A minibinder for 5-carboxymethyl-2-hydroxymuconate isomerase

The target is 5-carboxymethyl-2-hydroxymuconate isomerase from Alphaproteobacteria. The site lies mostly along two helices and a short loop, where small and nonpolar residues make a surface bordered by acidic side chains.

Target sequence: MPHLSIQYSPQLDQSHDIKALCEQLGEVMVETGVFPRAGVRVRAFPAHHEFVADGHPDNAFVAMQAFVGAGRSLEDKQGAGSAIYAVAEAFFSDRLAGGHFLLSFEIFENDPALSWKRNTILPRLKVEAEPR

Starting binder, 93 residues: SSERRDRFILVYLKAMIRTLESPPHSRRPLRGGPPDPDEFLRRLRRAMRRGSEEDLRELLLEVARFRNPRDKQRVIRRLRRLVRRVRRRLERQ

The predicted pose of the binder on its target:
Amino acid sequence: MPHLSIQYSPQLDQSHDIKALCEQLGEVMVETGVFPRAGVRVRAFPAHHEFVADGHPDNAFVAMQAFVGAGRSLEDKQGAGSAIYAVAEAFFSDRLAGGHFLLSFEIFENDPALSWKRNTILPRLKVEAEPR
Amino acid sequence: SSERRDRFILVYLKAMIRTLESPPHSRRPLRGGPPDPDEFLRRLRRAMRRGSEEDLRELLLEVARFRNPRDKQRVIRRLRRLVRRVRRRLERQ
Repeated sequence: MPHLSIQYSPQLDQSHDIKALCEQLGEVMVETGVFPRAGVRVRAFPAHHEFVADGHPDNAFVAMQAFVGAGRSLEDKQGAGSAIYAVAEAFFSDRLAGGHFLLSFEIFENDPALSWKRNTILPRLKVEAEPR
Repeated sequence: SSERRDRFILVYLKAMIRTLESPPHSRRPLRGGPPDPDEFLRRLRRAMRRGSEEDLRELLLEVARFRNPRDKQRVIRRLRRLVRRVRRRLERQ
């Protein structure tokens, strides 16, 4: 089940709707067709303490990591990753136009022998989609 | 893989619509000014015809620079028509 973790400079809460970012990224993950909706999770954590590059007080960062299960081709992961990153780029296009912003994104593949999960959302969604 | 290409085209079109429908995050002046909607739409049609994900990504970045509400609504209307067309194409596959 895929999930996206975001760490970011807390100053961005003054200028950007990070909840909307999470919602938009969750939708793009589903729309790629690579990640089923029932497992998709996106969350963001403001950095309590940070240092960015030269320490300039205007510097801010957003770091994103996707954790995905095995079995997807490299092509599928690259295509989904490009779309996810492009949405984040568009979201922060104002900050990317300046000289005080770092945006990054990586995809990590889980070892199935080291992954445990139980999902009660998936069976609920199946029941709700059934015709009466 | 025309089905995969159409799926990614659809992802980018929907992302452009969501970006245009979002309130602007900043009031700062844009470098180079806002995009011309006619030129944007011409480039979008070319990118879709070529199946160029790189060009679609660049256009998504540019769509965030629209400020004029009339321009935004015009582009949103055209994007919604394109979404319907691509969806119909995918349904035939």

At the start, the binder's first helix lays F8 against target G79, V11 against target E31 and T32, and Y12 against target A83 and A86. Its third helix brings R57, L60 and L61 onto the target stretch from A86 to A90. All structures and binding effects described here come from computation, not from measurement. Each mutant is made from the best design so far, called the parent sequence, and compared with it. Edited positions always belong to the binder.

The first mutant changes K to H at position 14, and predicted binding is about the same. In the first helix, histidine rests against target E31 just as lysine does, so this contact does not seem to need a long, charged side chain. The parent sequence keeps its lysine.

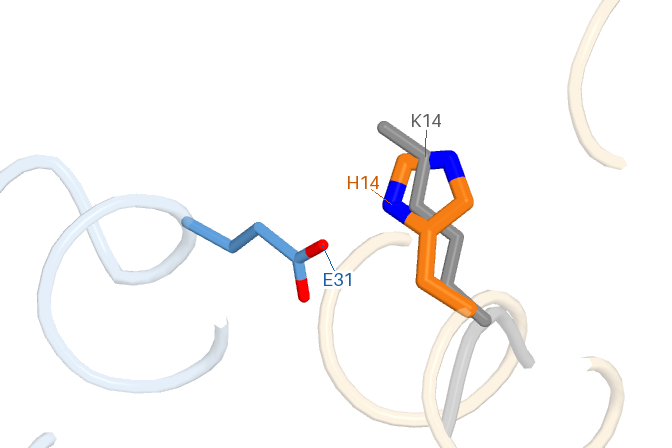
K to H at position 14 beside target E31, with the old side chain in gray, the new one in orange and the target in blue. In every panel, a dashed line is a polar contact in that particular model; the text counts only contacts that most of the models share.

With E to Q at position 53 and L to F at position 61, the binder is predicted to bind more tightly. Both sit in the third helix. Residue 53 only grazes target G79, S82 and A83 in either form, though glutamine removes a negative charge near an acidic site. Phenylalanine keeps the contact with target E89 and trades A90 for S93 and L96, while binder F8 gains target A80. This mutant alone cannot apportion the credit, and both edits are carried forward.

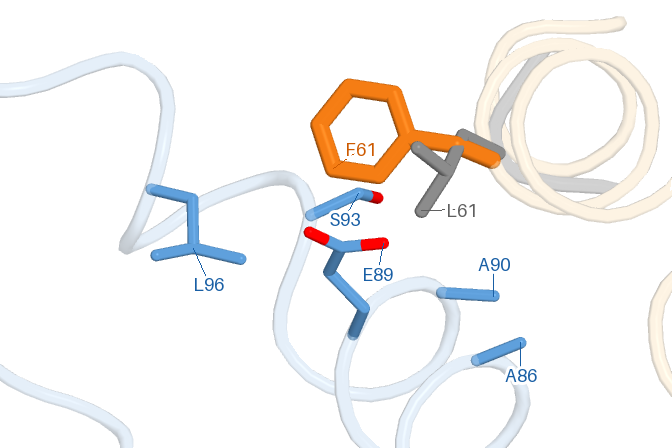
L to F at position 61, with target E89, A90, S93 and L96.

Changing R to K at position 28 and L to I at position 60 makes the modelled interaction weaker. Loop residue 28 makes no lasting contact before or after. Leucine 60 covers target A86, V87 and A90, whereas isoleucine reaches only A90. Branching close to the backbone probably fits this patch less well, although the loop edit may contribute. Neither edit is kept.

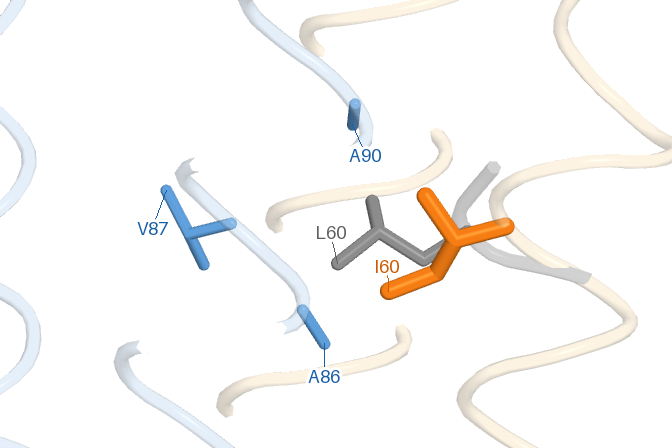
L to I at position 60, with target A86, V87 and A90.

R to V at position 57 gives a predicted loss. Valine still touches target A86 from the third helix, but it cannot replace the salt bridge that arginine makes to target E89. Binder Y12 also loses target A86. Arginine stays, and it likely suits this spot by offering both a nonpolar stem and a charged tip.

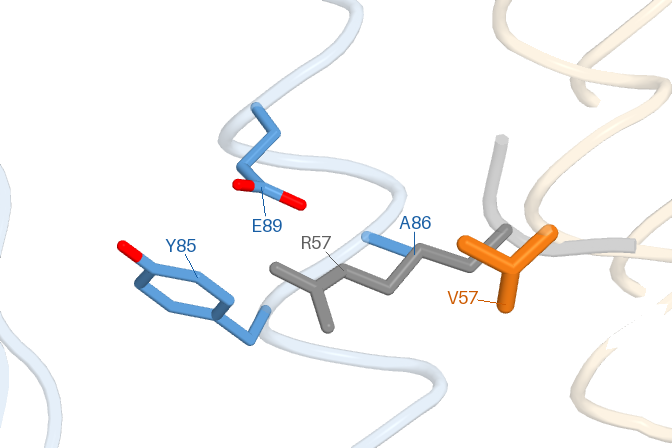
R to V at position 57, with target Y85, A86 and E89.

The mutant with R to L at position 57 and A to V at position 64 is computed to be strongly unfavorable. No reliable bound arrangement emerges, so there are no new contacts to read. Leucine cannot pair with target E89, and valine adds bulk where alanine just brushes target A90 and S93. Either could matter, and both are dropped.

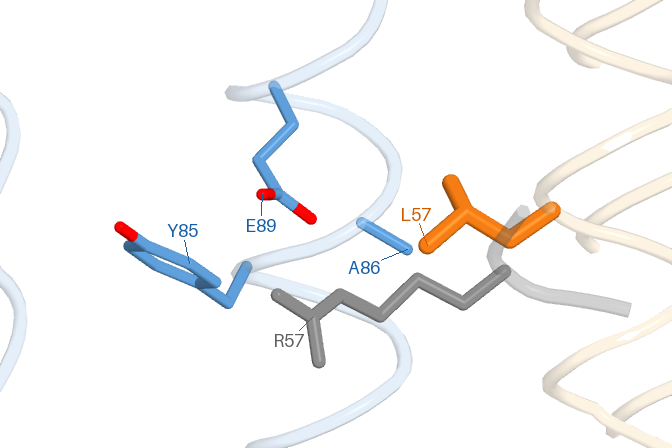
R to L at position 57, with target Y85, A86 and E89.

F to Y at position 8, together with L to I at position 10, is expected to enhance affinity. Tyrosine keeps the ring against target T32 and G79 and adds a hydrogen bond to the backbone of target A80. Isoleucine 10 meets target E31, where leucine had no persistent contact. Nearby in the first helix, binder R4 gains hydrogen bonds to the backbone of target T32 and G33 and leans on V34, though binder V11 and K14 lose some packing. The benefit may come from this whole rearrangement, and both edits enter the parent sequence.

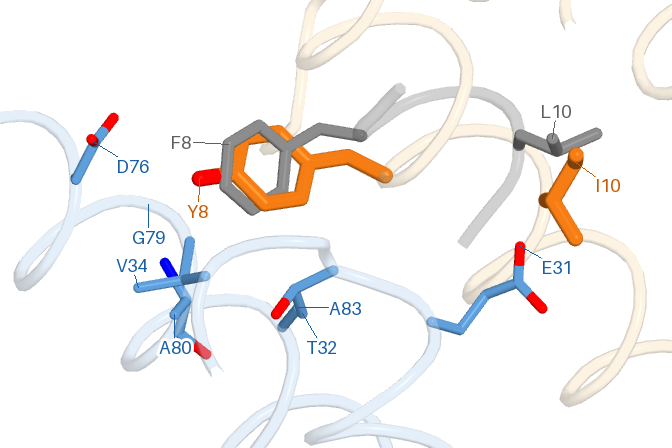
F to Y at position 8 and L to I at position 10, with target E31, T32, G79 and A80.

Y to V at position 8 and Y to K at position 12 bring a large predicted loss. Valine retains only target G79, giving up T32 and the bond to A80. Lysine makes a hydrogen bond to target S82 but no longer covers A83 and A86. Removing both rings probably leaves these small target residues poorly covered, and the tyrosines stay.

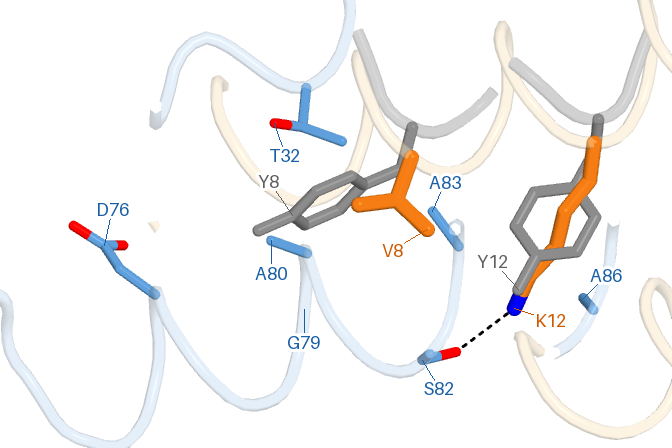
Y to V at position 8 and Y to K at position 12, with target T32, G79, S82, A83 and A86.

The modelled interaction gets much weaker with Y to F at position 8 and Q to R at position 53. Phenylalanine lies against target T32, G79 and A80 without the hydrogen bond. In the current parent sequence, Q53 bonds to the backbone of target G79 and A83, whereas arginine only skims G79. A compact amide may fit this close approach better than a long charged chain, but the two losses cannot be separated. The mutant is set aside.

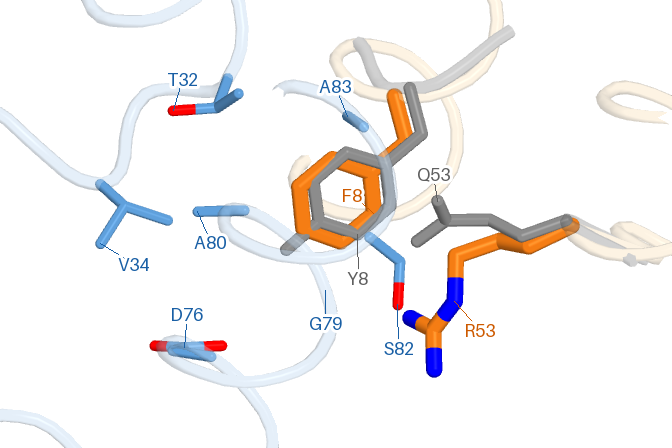
Y to F at position 8 and Q to R at position 53, with target T32, G79, A80 and A83.

S to G at position 26 leaves predicted affinity essentially unchanged. This loop position has no stable contact with the target as either residue, so there is apparently little to gain or lose. Serine is retained.

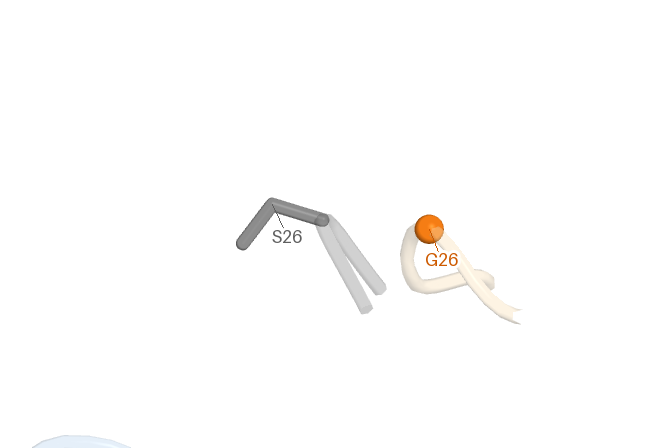
S to G at position 26, with no target residue close enough to be drawn.

A mutant carrying Y to E at position 8 and L to K at position 30 is predicted to bind far more weakly. Glutamate holds none of the tyrosine's contacts, and loop residue 30 loses its faint touch on target S93, D94 and A97. The binder shifts, with its R4 leaving the target segment from T32 to V34 for E75. A carboxylate is plausibly a poor match for a largely nonpolar patch near target D76, though the lysine may share the blame. Both edits are discarded.

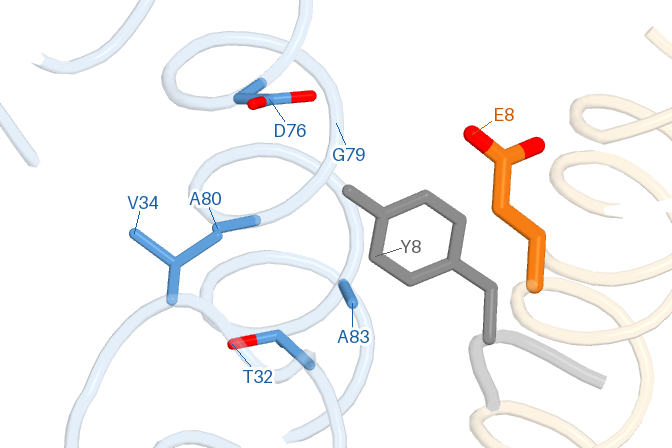
Y to E at position 8, with target T32, D76, G79 and A80.

R to F at position 7 with Y to H at position 12 is expected to reduce affinity sharply. In the parent sequence, R7 lies along target T32 and G33, and Y12 covers target A83 and A86. The mutant cannot be placed on the target with confidence, so its contacts offer no explanation. The parent sequence stands.

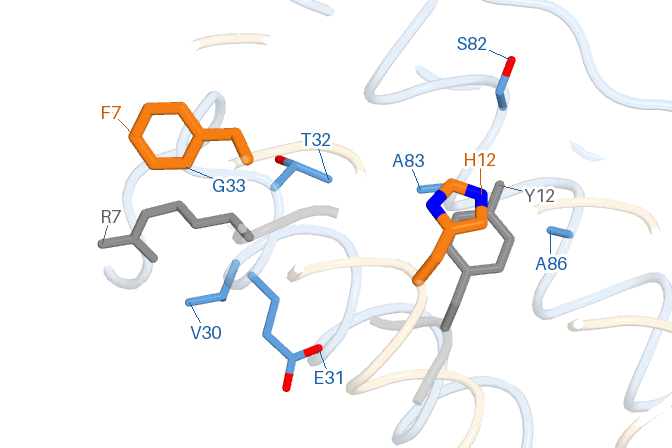
R to F at position 7 and Y to H at position 12, with target T32, G33, A83 and A86.

On its own, L to V at position 60 produces a large predicted loss. Leucine sits against target A86 and A90, which the shorter valine scarcely reaches, and binder Q53 loses its bond to target G79. Taken with the isoleucine mutant, this suggests that the position needs leucine's reach and shape as well as its nonpolar character. Leucine remains.

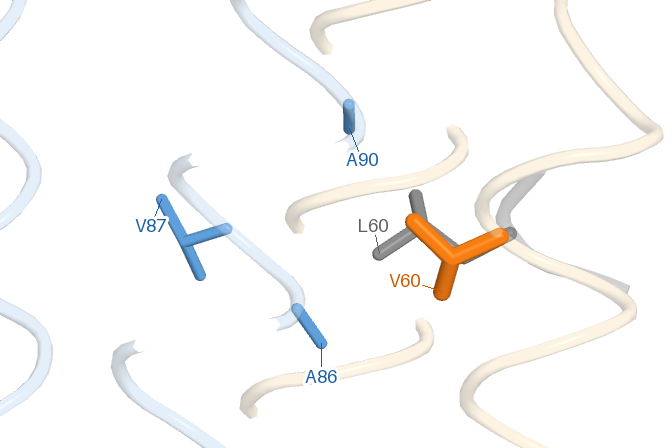
L to V at position 60, with target A86, V87 and A90.

Y to L at position 8 plus R to N at position 18 is computed to be roughly neutral. Leucine touches only target G79, while asparagine, further along the first helix, keeps arginine's contact with target Q24. Binder F61 picks up target E89 and A90, which might compensate, but the contacts do not clearly explain the tolerance. The tyrosine's hydrogen bond appears dispensable, at least in this pairing. Neither edit is adopted.

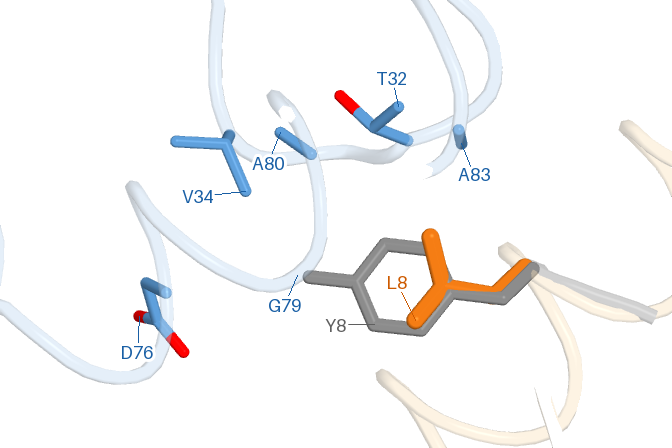
Y to L at position 8, with target T32, G79 and A80.

After Y to M at position 12, the binder is predicted to bind much more weakly. Methionine touches the same target residues, A83 and A86, so the local contacts alone do not account for it. Binder R4, however, leaves target T32, G33 and V34 for E75. A broad, rigid ring at position 12 may help set how the whole first helix lies, and tyrosine is kept.

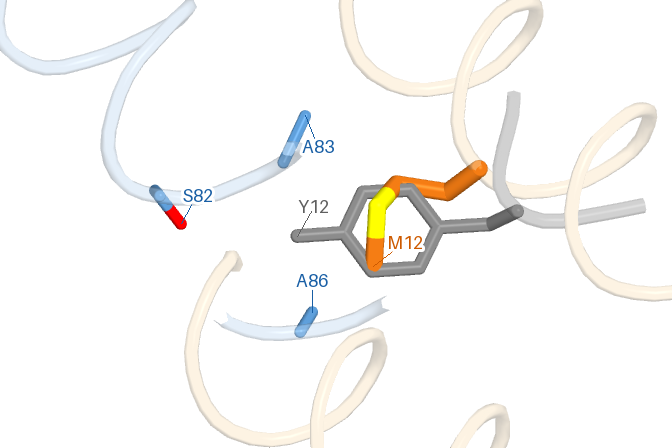
Y to M at position 12, with target S82, A83 and A86.

Combining A to I at position 15 with F to R at position 61 makes the modelled interaction far weaker. Isoleucine reaches target A86 and V87, where alanine hardly met V87, and arginine exchanges contacts with target S93 and L96 for a salt bridge to E89. Meanwhile binder Y12 loses target A83 and binder R57 loses target A86. The extra bulk in the first helix may be displacing useful neighbors, although neither edit is tested alone. Both are left behind.

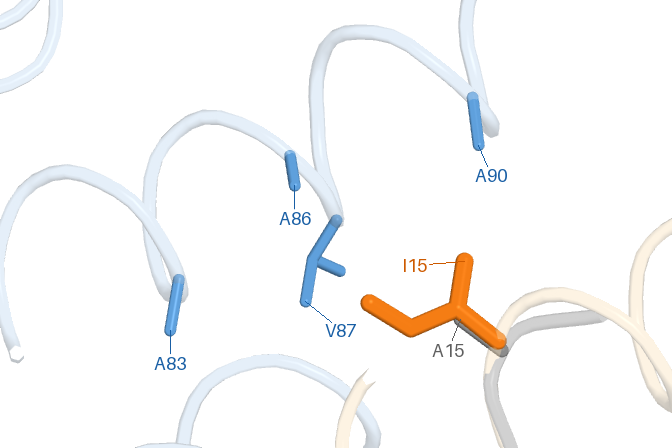
A to I at position 15, with target A83, A86, V87 and A90.

Y to W at position 8 and R to I at position 18 are together computed to be unfavorable. Tryptophan covers target T32, G79 and A80 but lacks the backbone hydrogen bond, and isoleucine touches target E27 as well as Q24. Binder R4 again gives up target T32, G33 and V34. Since the leucine mutant managed without the bond to A80, the larger ring disturbing the helix is a plausible cause, with position 18 not ruled out. The parent sequence is unchanged.

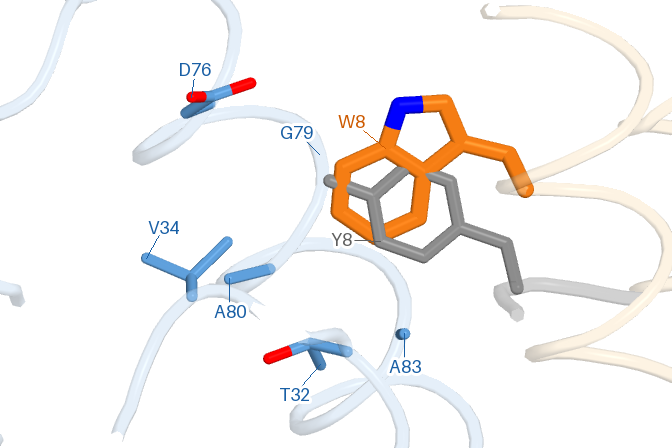
Y to W at position 8, with target T32, V34, G79 and A80.

R to Q at position 18 makes no appreciable difference to predicted binding. Glutamine rests on target Q24 as arginine does, and binder L60 gains target V87. The positive charge seems unnecessary here, but arginine stays in the parent sequence.

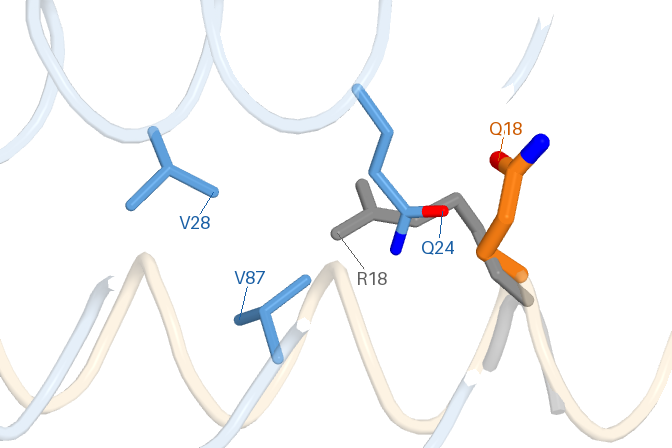
R to Q at position 18, with target Q24, V28 and V87.

F to L at position 61 yields a predicted gain. The restored leucine leaves target S93 and L96 and settles against E89 and A90, next to the patch under binder L60, which may make the packing more continuous. The edit is kept. It also suggests that glutamine 53 drove the earlier gain it shared with phenylalanine, although the first helix has changed since then.

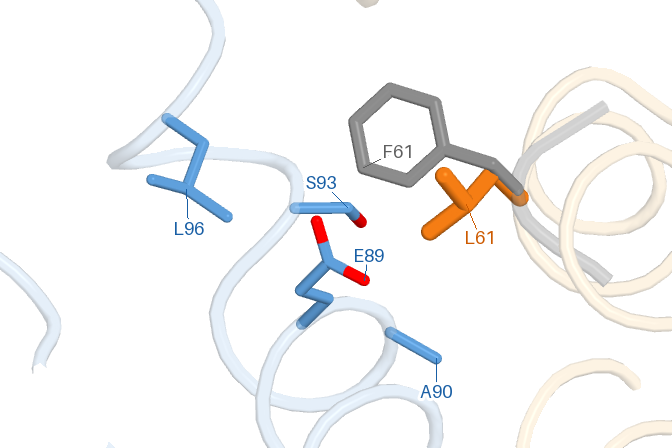
F to L at position 61, with target E89, A90, S93 and L96.

This mutant is the best design overall: SSERRDRYIIVYLKAMIRTLESPPHSRRPLRGGPPDPDEFLRRLRRAMRRGSQEDLRELLLEVARFRNPRDKQRVIRRLRRLVRRVRRRLERQ

It differs from the start by F to Y at position 8, L to I at position 10 and E to Q at position 53. It is predicted to bind far more tightly than the starting design, and its interface is modelled with confidence.

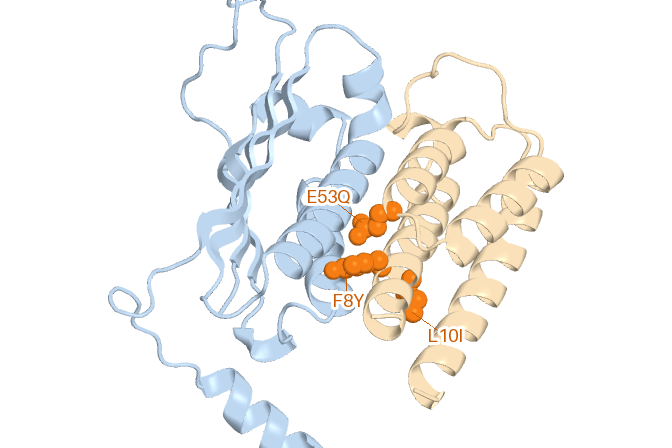
The whole final complex, with the target in pale blue, the binder in pale orange and the side chains that differ from the start as orange spheres.

The predictions favor a binder that covers the target's small residues closely and bonds to the exposed backbone around them. On the first helix, that means tyrosine at position 12 over target A83 and A86, and tyrosine at position 8 over target T32, G79 and A80, with leucine at 8 tolerated in one pairing. Binder I10 and V11 lie against target E31, while binder R4 and R7 hold the turn at target T32 and G33. On the third helix, the favored residues are glutamine at 53 for the backbone of target G79 and A83, arginine at 57 for target A86 and E89, and leucines at 60 and 61 around target A90. Positive side chains meet the acidic rim, with binder R4 pairing with target D76 and binder K14 and R87 with target E31.

Binder positions 14, 18 and 26 accept the single substitutions tried with little predicted effect. The predictions argue against valine at 57 or 60 and methionine at 12. With less certainty, because the edits came in pairs, they also disfavor isoleucine at 60, arginine at 53, lysine or histidine at 12, valine, glutamate or tryptophan at 8, and added bulk at the alanines in positions 15 and 64.